Biochemist: The target is an excinuclease ATPase subunit from Pseudomonadota, and the binder is a 92-residue minibinder.

Target sequence: MKKQLKRQLTIAVLTVGCAASSHVFARDTIGTYAIDPALKSDAGKVSDDVALYFAGQKHPGVAKSFGEVATNKKTNAFGKTDEVACQHVFLSAVLALQERARKEGGNAVINIKSNYKNEVRESATEFTCGAGAMVAGVALKGDIVTLKK

Starting binder: GEELEFKVMKNAMDEFDKFFDNDDVTTTTTTPPPPNDDFFGGGNESDIEYYREKFRRVLEKYFREGEISEELFEQLMEMFFRELLRNDFFPQ

Folding the sequences together gives this model.
């Protein structure tokens, strides 16, 4: 094939792209998944020493606040269904929040919400996950606190 | 073929998975340090290049051992790069 023909095709593709992108984007299937099944997806992993309350869930009054924290977790999704990968990465994000609460001296993480791609989504029952062929991701925000008895 | 590509990708992603175990919880309401080594954390191009280099190191073993061709190596690197671009930033 002539080099000139390939150059013209390359130029046409770039101009049609308007965003000047030189890459095809990977799949990012954004979905919502049930919180409770994901928390139970690896029996015994989630301890009860740090309580978890998602936005809209009722909790005891706050005695002390250590501030809002965020986590952005990824997991290997290759060879997994979207649901399995998303449950795994959500659990990883929750465990990271619990560990940070322990280090701060808190006993709970409250007002937990999804922040995937900086889009805040609040749900008492579901979380947001972006699933692709190789990587799944979950982003969470929450407040580390000590709850009153 | 396809079976080799799948097996190498699976093994490479399993080996790379250890970089996801970083505890990278950051404060949003105080003056935290710059984003740590989390995957897609912070979302700047230096973080993307950092993870690309980590994955390149993983694939280089398979290339040096003759398990994959240079063409397959480049294809797998491109697939991974596209995954890095999708989460917190779309440069387009």

Where does the binder sit?

Structural biologist: Across the target's strands and loops, around Glu68 to Phe78, Gly132 to Gly137, and Ala26 to Asp28. It uses its first and third helices and a long loop. Every structure and binding outcome here is computed, with nothing measured in the lab.

Biochemist: Is the binder edit Asp24→His bad news for binding?

Structural biologist: No, the prediction is about neutral. This loop position trades a salt bridge with target Lys73 for a glancing contact. The pose shifts and binder Asp23 picks up the bridge, which may compensate. The starting sequence remains the working design.

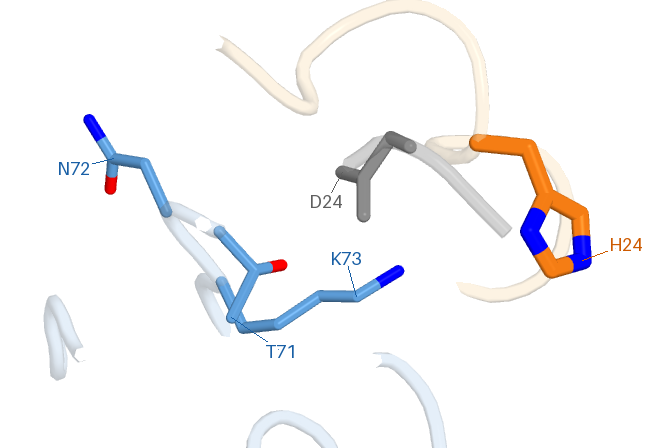
Asp24→His near target Thr71, Asn72 and Lys73, with the old side chain gray, the new one orange and target residues blue. In every panel, a dashed line is a polar contact in that particular model; a bond that most other predictions lack is treated as absent in the text.

Biochemist: Would the Thr26→Leu/Glu83→Tyr mutant lose its grip?

Structural biologist: Yes, its predicted grip loosens sharply. In the working design, loop residue Thr26 pairs backbones with target Ala70, while Glu83, in the third helix, lies against target Met134 and hydrogen-bonds to the Val135 backbone. The mutant cannot be placed reliably, so its contacts cannot tell us which edit hurts.

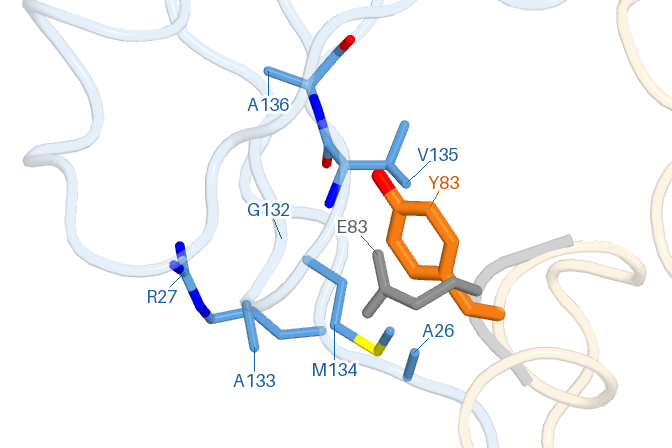
Glu83→Tyr laid onto the earlier pose, near target Met134 and Val135.

Biochemist: Should I expect Asp17→Glu to boost binding?

Structural biologist: Yes, a boost is predicted, and this becomes the working design. Asp17, in the binder's first helix, touches target Asn76 and hydrogen-bonds to its backbone. Glutamate keeps both contacts and, in a shifted pose, also touches and hydrogen-bonds to target Thr75. Its extra methylene probably gives the same charge a more useful reach.

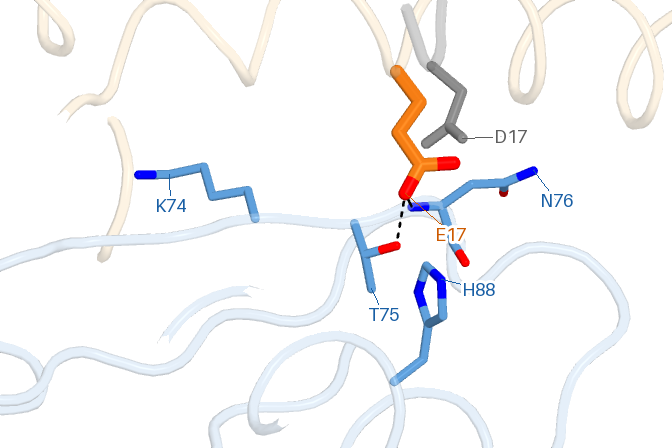
Asp17→Glu beside target Lys74, Thr75, Asn76 and His88.

Biochemist: How would Phe20→Trp/Asp23→Glu change the interaction?

Structural biologist: It is expected to weaken it. Tryptophan, in the first helix, meets target Lys74, Thr75 and Val135 just as phenylalanine does, and the loop's Glu23 adds a salt bridge to target Lys74. But the pose shifts, parting binder Met9 from target Met134 and loosening binder Glu17 against target Thr75. Those losses may outweigh the gains.

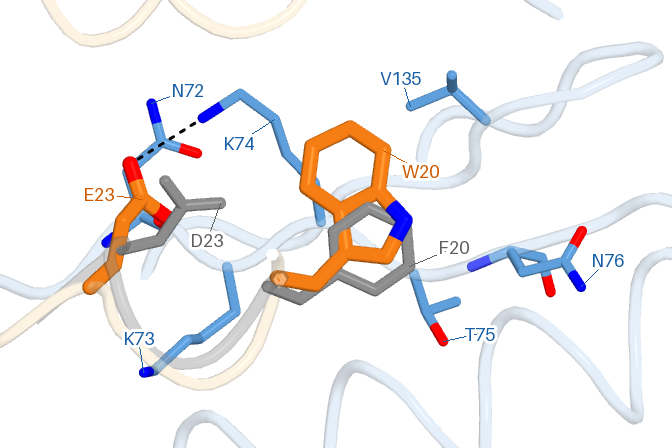
Phe20→Trp/Asp23→Glu near target Lys73, Lys74, Thr75 and Val135.

Biochemist: How does Thr28→Ala/Asn87→Ile stack up against the working design?

Structural biologist: Ahead of it in predicted binding, so both edits carry forward. In the loop, alanine gives up threonine's side-chain hydrogen bonding to target Glu68 but keeps the backbone pairing. In the third helix, Asn87 rests against target Lys117, whereas isoleucine nestles among target Lys74, Tyr116, Val135, Ala136 and Gly137. Filling that largely nonpolar patch plausibly helps, though the pose shifts and neither edit appears alone.

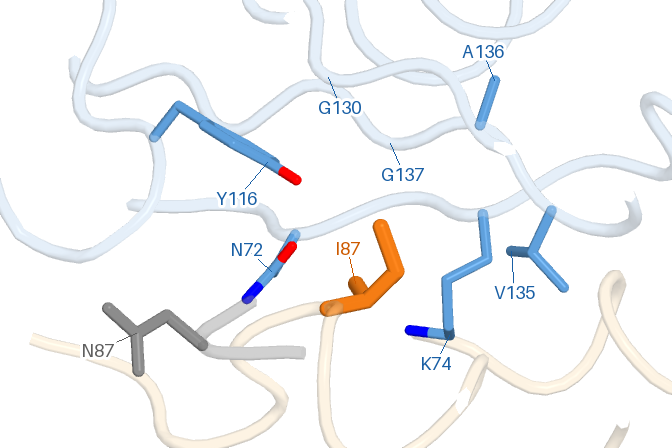
Asn87→Ile near target Lys74, Tyr116 and Val135, with the old binder laid onto the new pose.

Biochemist: Rate Phe6→Arg/Thr26→Val as positive, negative or null for affinity.

Structural biologist: Positive, by prediction, and both join the working design. In the first helix, arginine lies against target Phe78 as phenylalanine does. The binder's loop slips by one residue: Val26 replaces Val25 against target Val69, Ala96 and Arg100, while binder Thr27 inherits Thr26's backbone pairing with target Ala70. Valine seems suited to that greasy spot, but the credit cannot be divided.

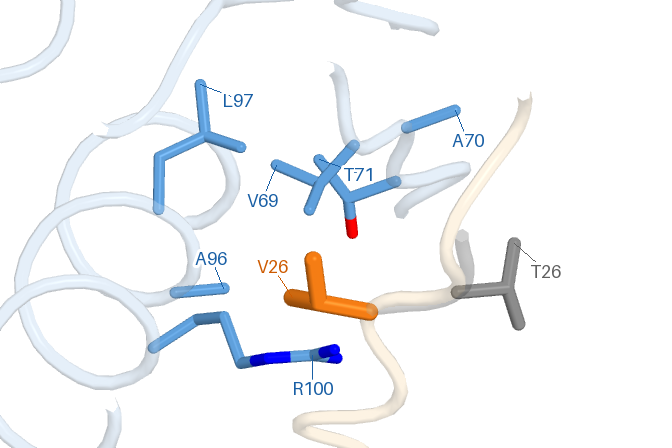
Thr26→Val beside target Val69, Ala70, Ala96 and Arg100.

Biochemist: Frankly, is Lys18→Glu/Arg86→Glu bad news?

Structural biologist: Yes, modelled binding suffers. Position 18, in the first helix, has no lasting target contact either way. Arg86, in the third, forms a salt bridge with target Asp28 and hydrogen-bonds to the target backbone at Arg27 and Val135. Glutamate loses those bonds and puts a negative charge near that aspartate, the likelier cause.

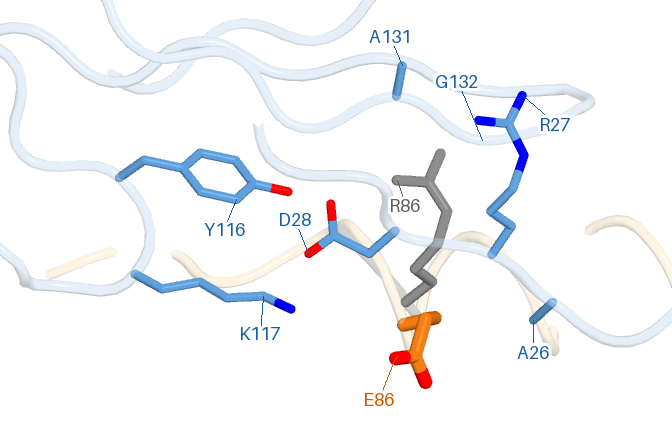
Arg86→Glu near target Ala26, Arg27, Asp28 and Lys117.

Biochemist: If Glu78→Asn/Phe80→Ser were made, would it lose grip?

Structural biologist: Yes, its computed grip is far looser, and the pose is different. Both positions are in the binder's third helix, where 78 makes no steady contact before or after. Binder Phe80 leans on target Met134, and the small, polar serine loses that contact. The ring may also brace the binder's own fold.

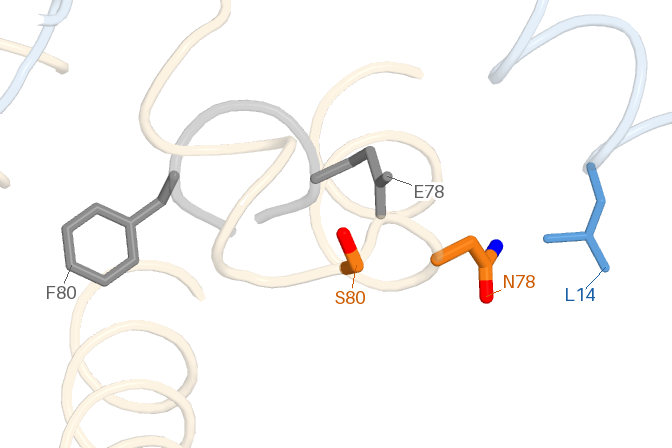
Glu78→Asn/Phe80→Ser with target Leu14, the old binder laid onto the new pose.

Biochemist: Should I expect a boost from Asp47→Gln?

Structural biologist: No, expect essentially no change. Neither side chain at this second-helix position engages the target. Some contacts lapse elsewhere, including binder Met79 against target Met134, without evident cost. The working design keeps aspartate.

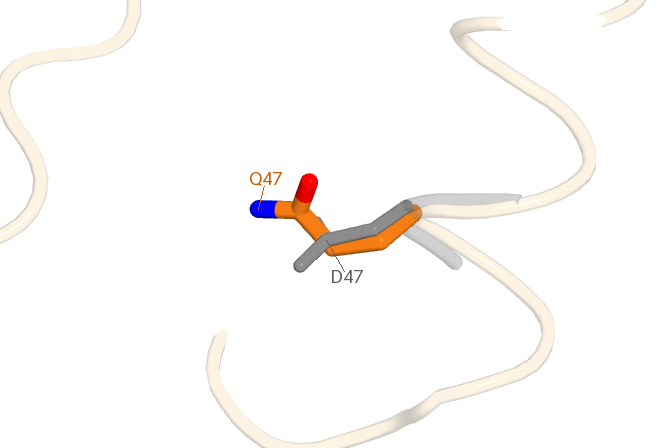
Asp47→Gln, with the old binder laid onto the new pose and no target residue close enough to draw.

Biochemist: What would Phe80→Lys/Arg86→Leu do to the interaction?

Structural biologist: It is predicted to weaken it greatly, with a different pose. Lysine loses phenylalanine's contact with target Met134. Leucine still lies along target Ala26 to Asp28 but cannot form arginine's salt bridge. Losing either the nonpolar contact or the charge pair could be responsible.

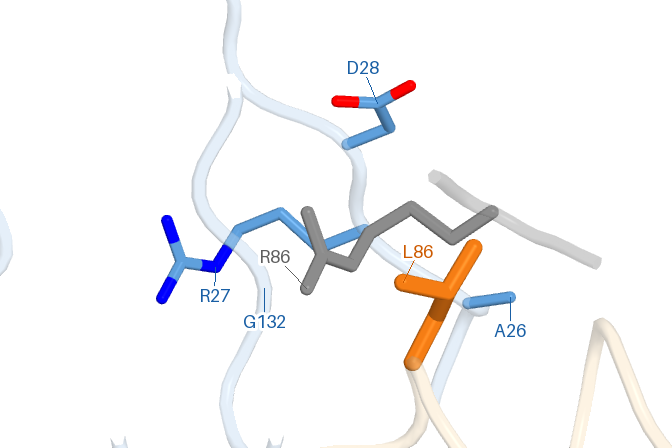
Arg86→Leu near target Ala26, Arg27 and Asp28, with the old binder laid onto the new pose.

Biochemist: How does Glu74→Asp compare with the working design?

Structural biologist: Roughly level in predicted binding, and it is not kept. Neither acid at this third-helix position holds a target contact, so shortening it plausibly matters little, even though binder Glu83 loses touch with target Gly132.

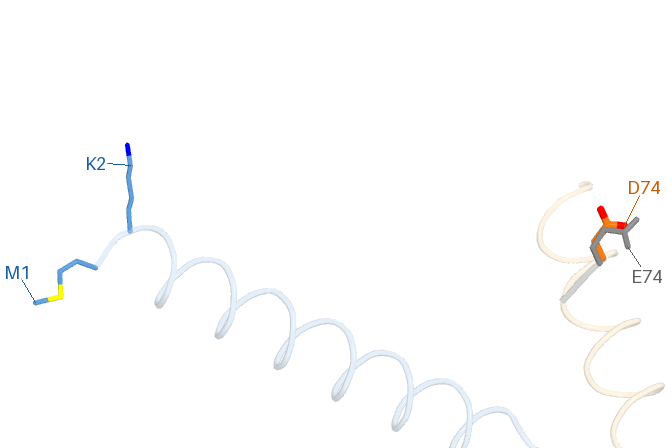
Glu74→Asp with target Met1 and Lys2.

Biochemist: Is Met9→Tyr/Arg86→Trp positive, negative or null for affinity?

Structural biologist: Strongly negative, as modelled. Tyrosine, in the first helix, retains methionine's contacts with target Phe78 and Met134. Tryptophan still reaches target Ala26 and Lys117 but loses the bonds to Arg27, Asp28 and Val135. The pose shifts too, drawing binder Ile87 away from target Lys74, Ala136 and Gly137. Bulk seems a poor substitute for arginine's charge, though tyrosine may contribute.

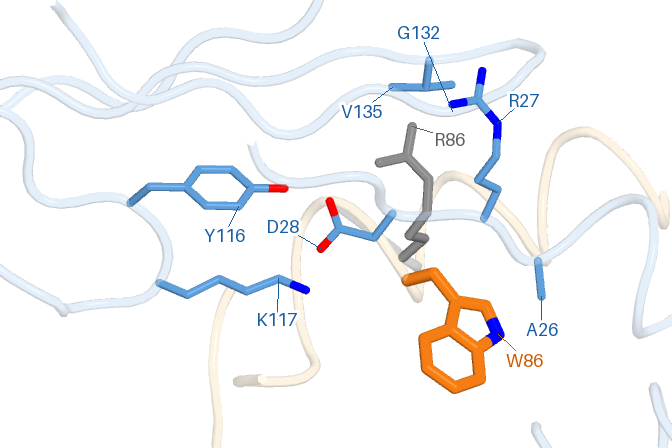
Arg86→Trp near target Ala26, Asp28, Lys117 and Val135.

Biochemist: Is Asp24→Phe/Arg82→Asp bad news for binding?

Structural biologist: Yes, predicted binding drops. Phenylalanine loses the salt bridge to target Lys73 and finds no steady replacement. Position 82, in the third helix, only grazes the target either way, but the pose shifts and binder Arg86 loses its hydrogen bond to target Arg27. Since histidine at 24 is tolerated in the starting design, the lost bridge may not be the whole explanation.

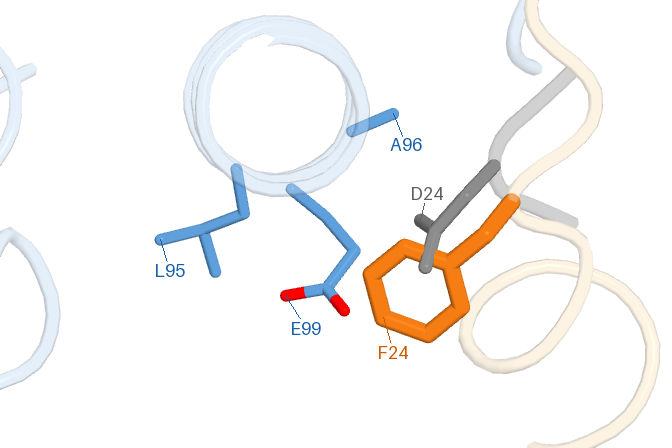
Asp24→Phe near target Leu95, Ala96 and Glu99, with the old binder laid onto the new pose.

Biochemist: Would the Ala28→Met/Glu83→Pro mutant lose its hold?

Structural biologist: Yes, its expected hold is much weaker, and no reliable pose emerges. Binder Ala28 only brushes target Glu68, Val69 and Arg100, whereas binder Glu83 hydrogen-bonds to the target backbone from Ala133 to Val135. Proline cannot make those side-chain bonds and tends to break helices, so it is the likelier culprit, though methionine might also crowd the loop.

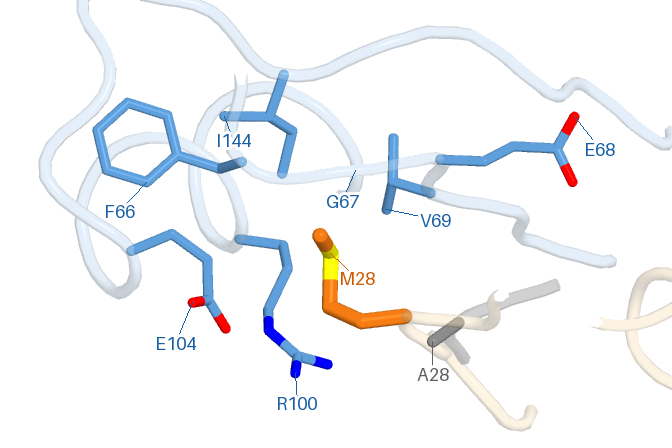
Ala28→Met near target Glu68, Val69 and Arg100.

Biochemist: Is Glu71→Thr/Ile87→Leu likely to boost binding?

Structural biologist: No, the prediction is about unchanged, so the working design stands. Position 71, in the binder's third helix, has no stable contact with either side chain. Leucine occupies much the same patch as isoleucine, against target Lys74, Tyr116 and Gly137, which suggests either branched hydrophobic residue fits.

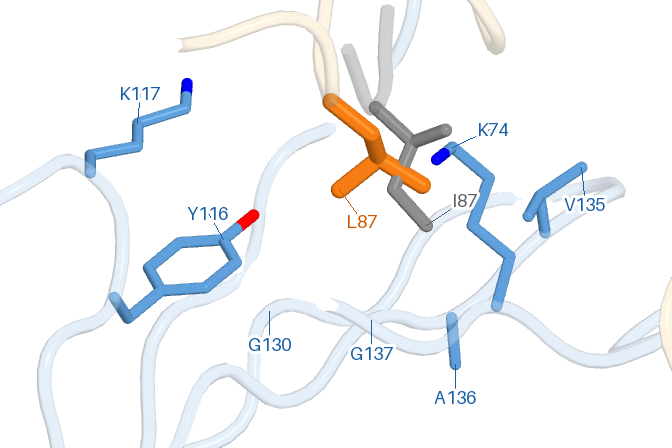
Ile87→Leu among target Lys74, Tyr116, Val135 and Gly137.

Biochemist: How would Arg86→Glu/Ile87→Thr alter the interaction?

Structural biologist: It would weaken it severely, according to the prediction. Glutamate again forfeits the salt bridge to target Asp28. In a shifted pose, the smaller, more polar threonine leaves target Tyr116, Ala136 and Gly137 for Asp28 and Val135. The decline exceeds that of Lys18→Glu/Arg86→Glu, suggesting an added cost from threonine without isolating it.

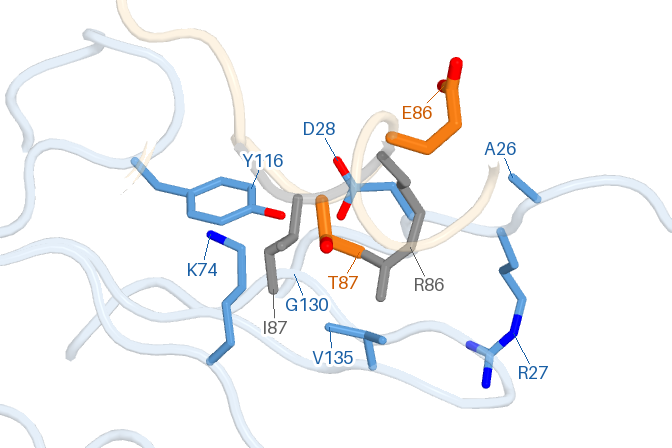
Arg86→Glu/Ile87→Thr near target Asp28, Lys74, Tyr116 and Val135.

Biochemist: Which design comes out best overall?

Structural biologist: The one carrying Phe6→Arg/Asp17→Glu/Thr26→Val/Thr28→Ala/Asn87→Ile. It is predicted to bind far better than the start, with a confidently modelled interface.

Final sequence: GEELERKVMKNAMDEFEKFFDNDDVVTATTTPPPPNDDFFGGGNESDIEYYREKFRRVLEKYFREGEISEELFEQLMEMFFRELLRIDFFPQ

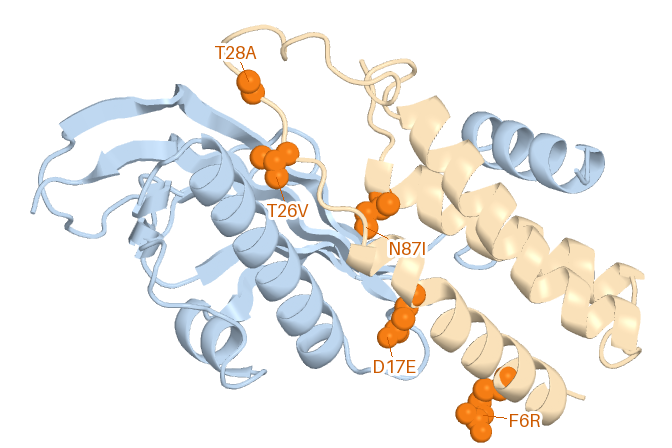
The final complex, with the target pale blue, the binder pale orange and side chains that differ from the start as orange spheres.

Biochemist: So what does this target want from a binder?

Structural biologist: The predictions favor nonpolar packing framed by polar bonds, many to the target's backbone. In the binder's first helix, Met9 and Met13 cover target Phe78 and Met134, and glutamate is preferred to aspartate at 17, beside target Asn76. That is the only gain traced to a single edit. In the binder's loop, Val26 supplies a small hydrophobic side chain, while Thr27 and Thr29 pair backbones with target Ala70 and Glu68.

In the binder's third helix, they favor Phe80 against target Met134, Glu83 bonding to the nearby target backbone, Arg86 opposite target Asp28, and isoleucine or leucine at 87 against target Tyr116. They disfavor mutants with serine or lysine at binder position 80, tyrosine or proline at 83, acidic or hydrophobic residues at 86, or threonine at 87, although each warning rests on paired edits. Conservative changes away from the interface, as at binder positions 47 and 74, are predicted to offer little.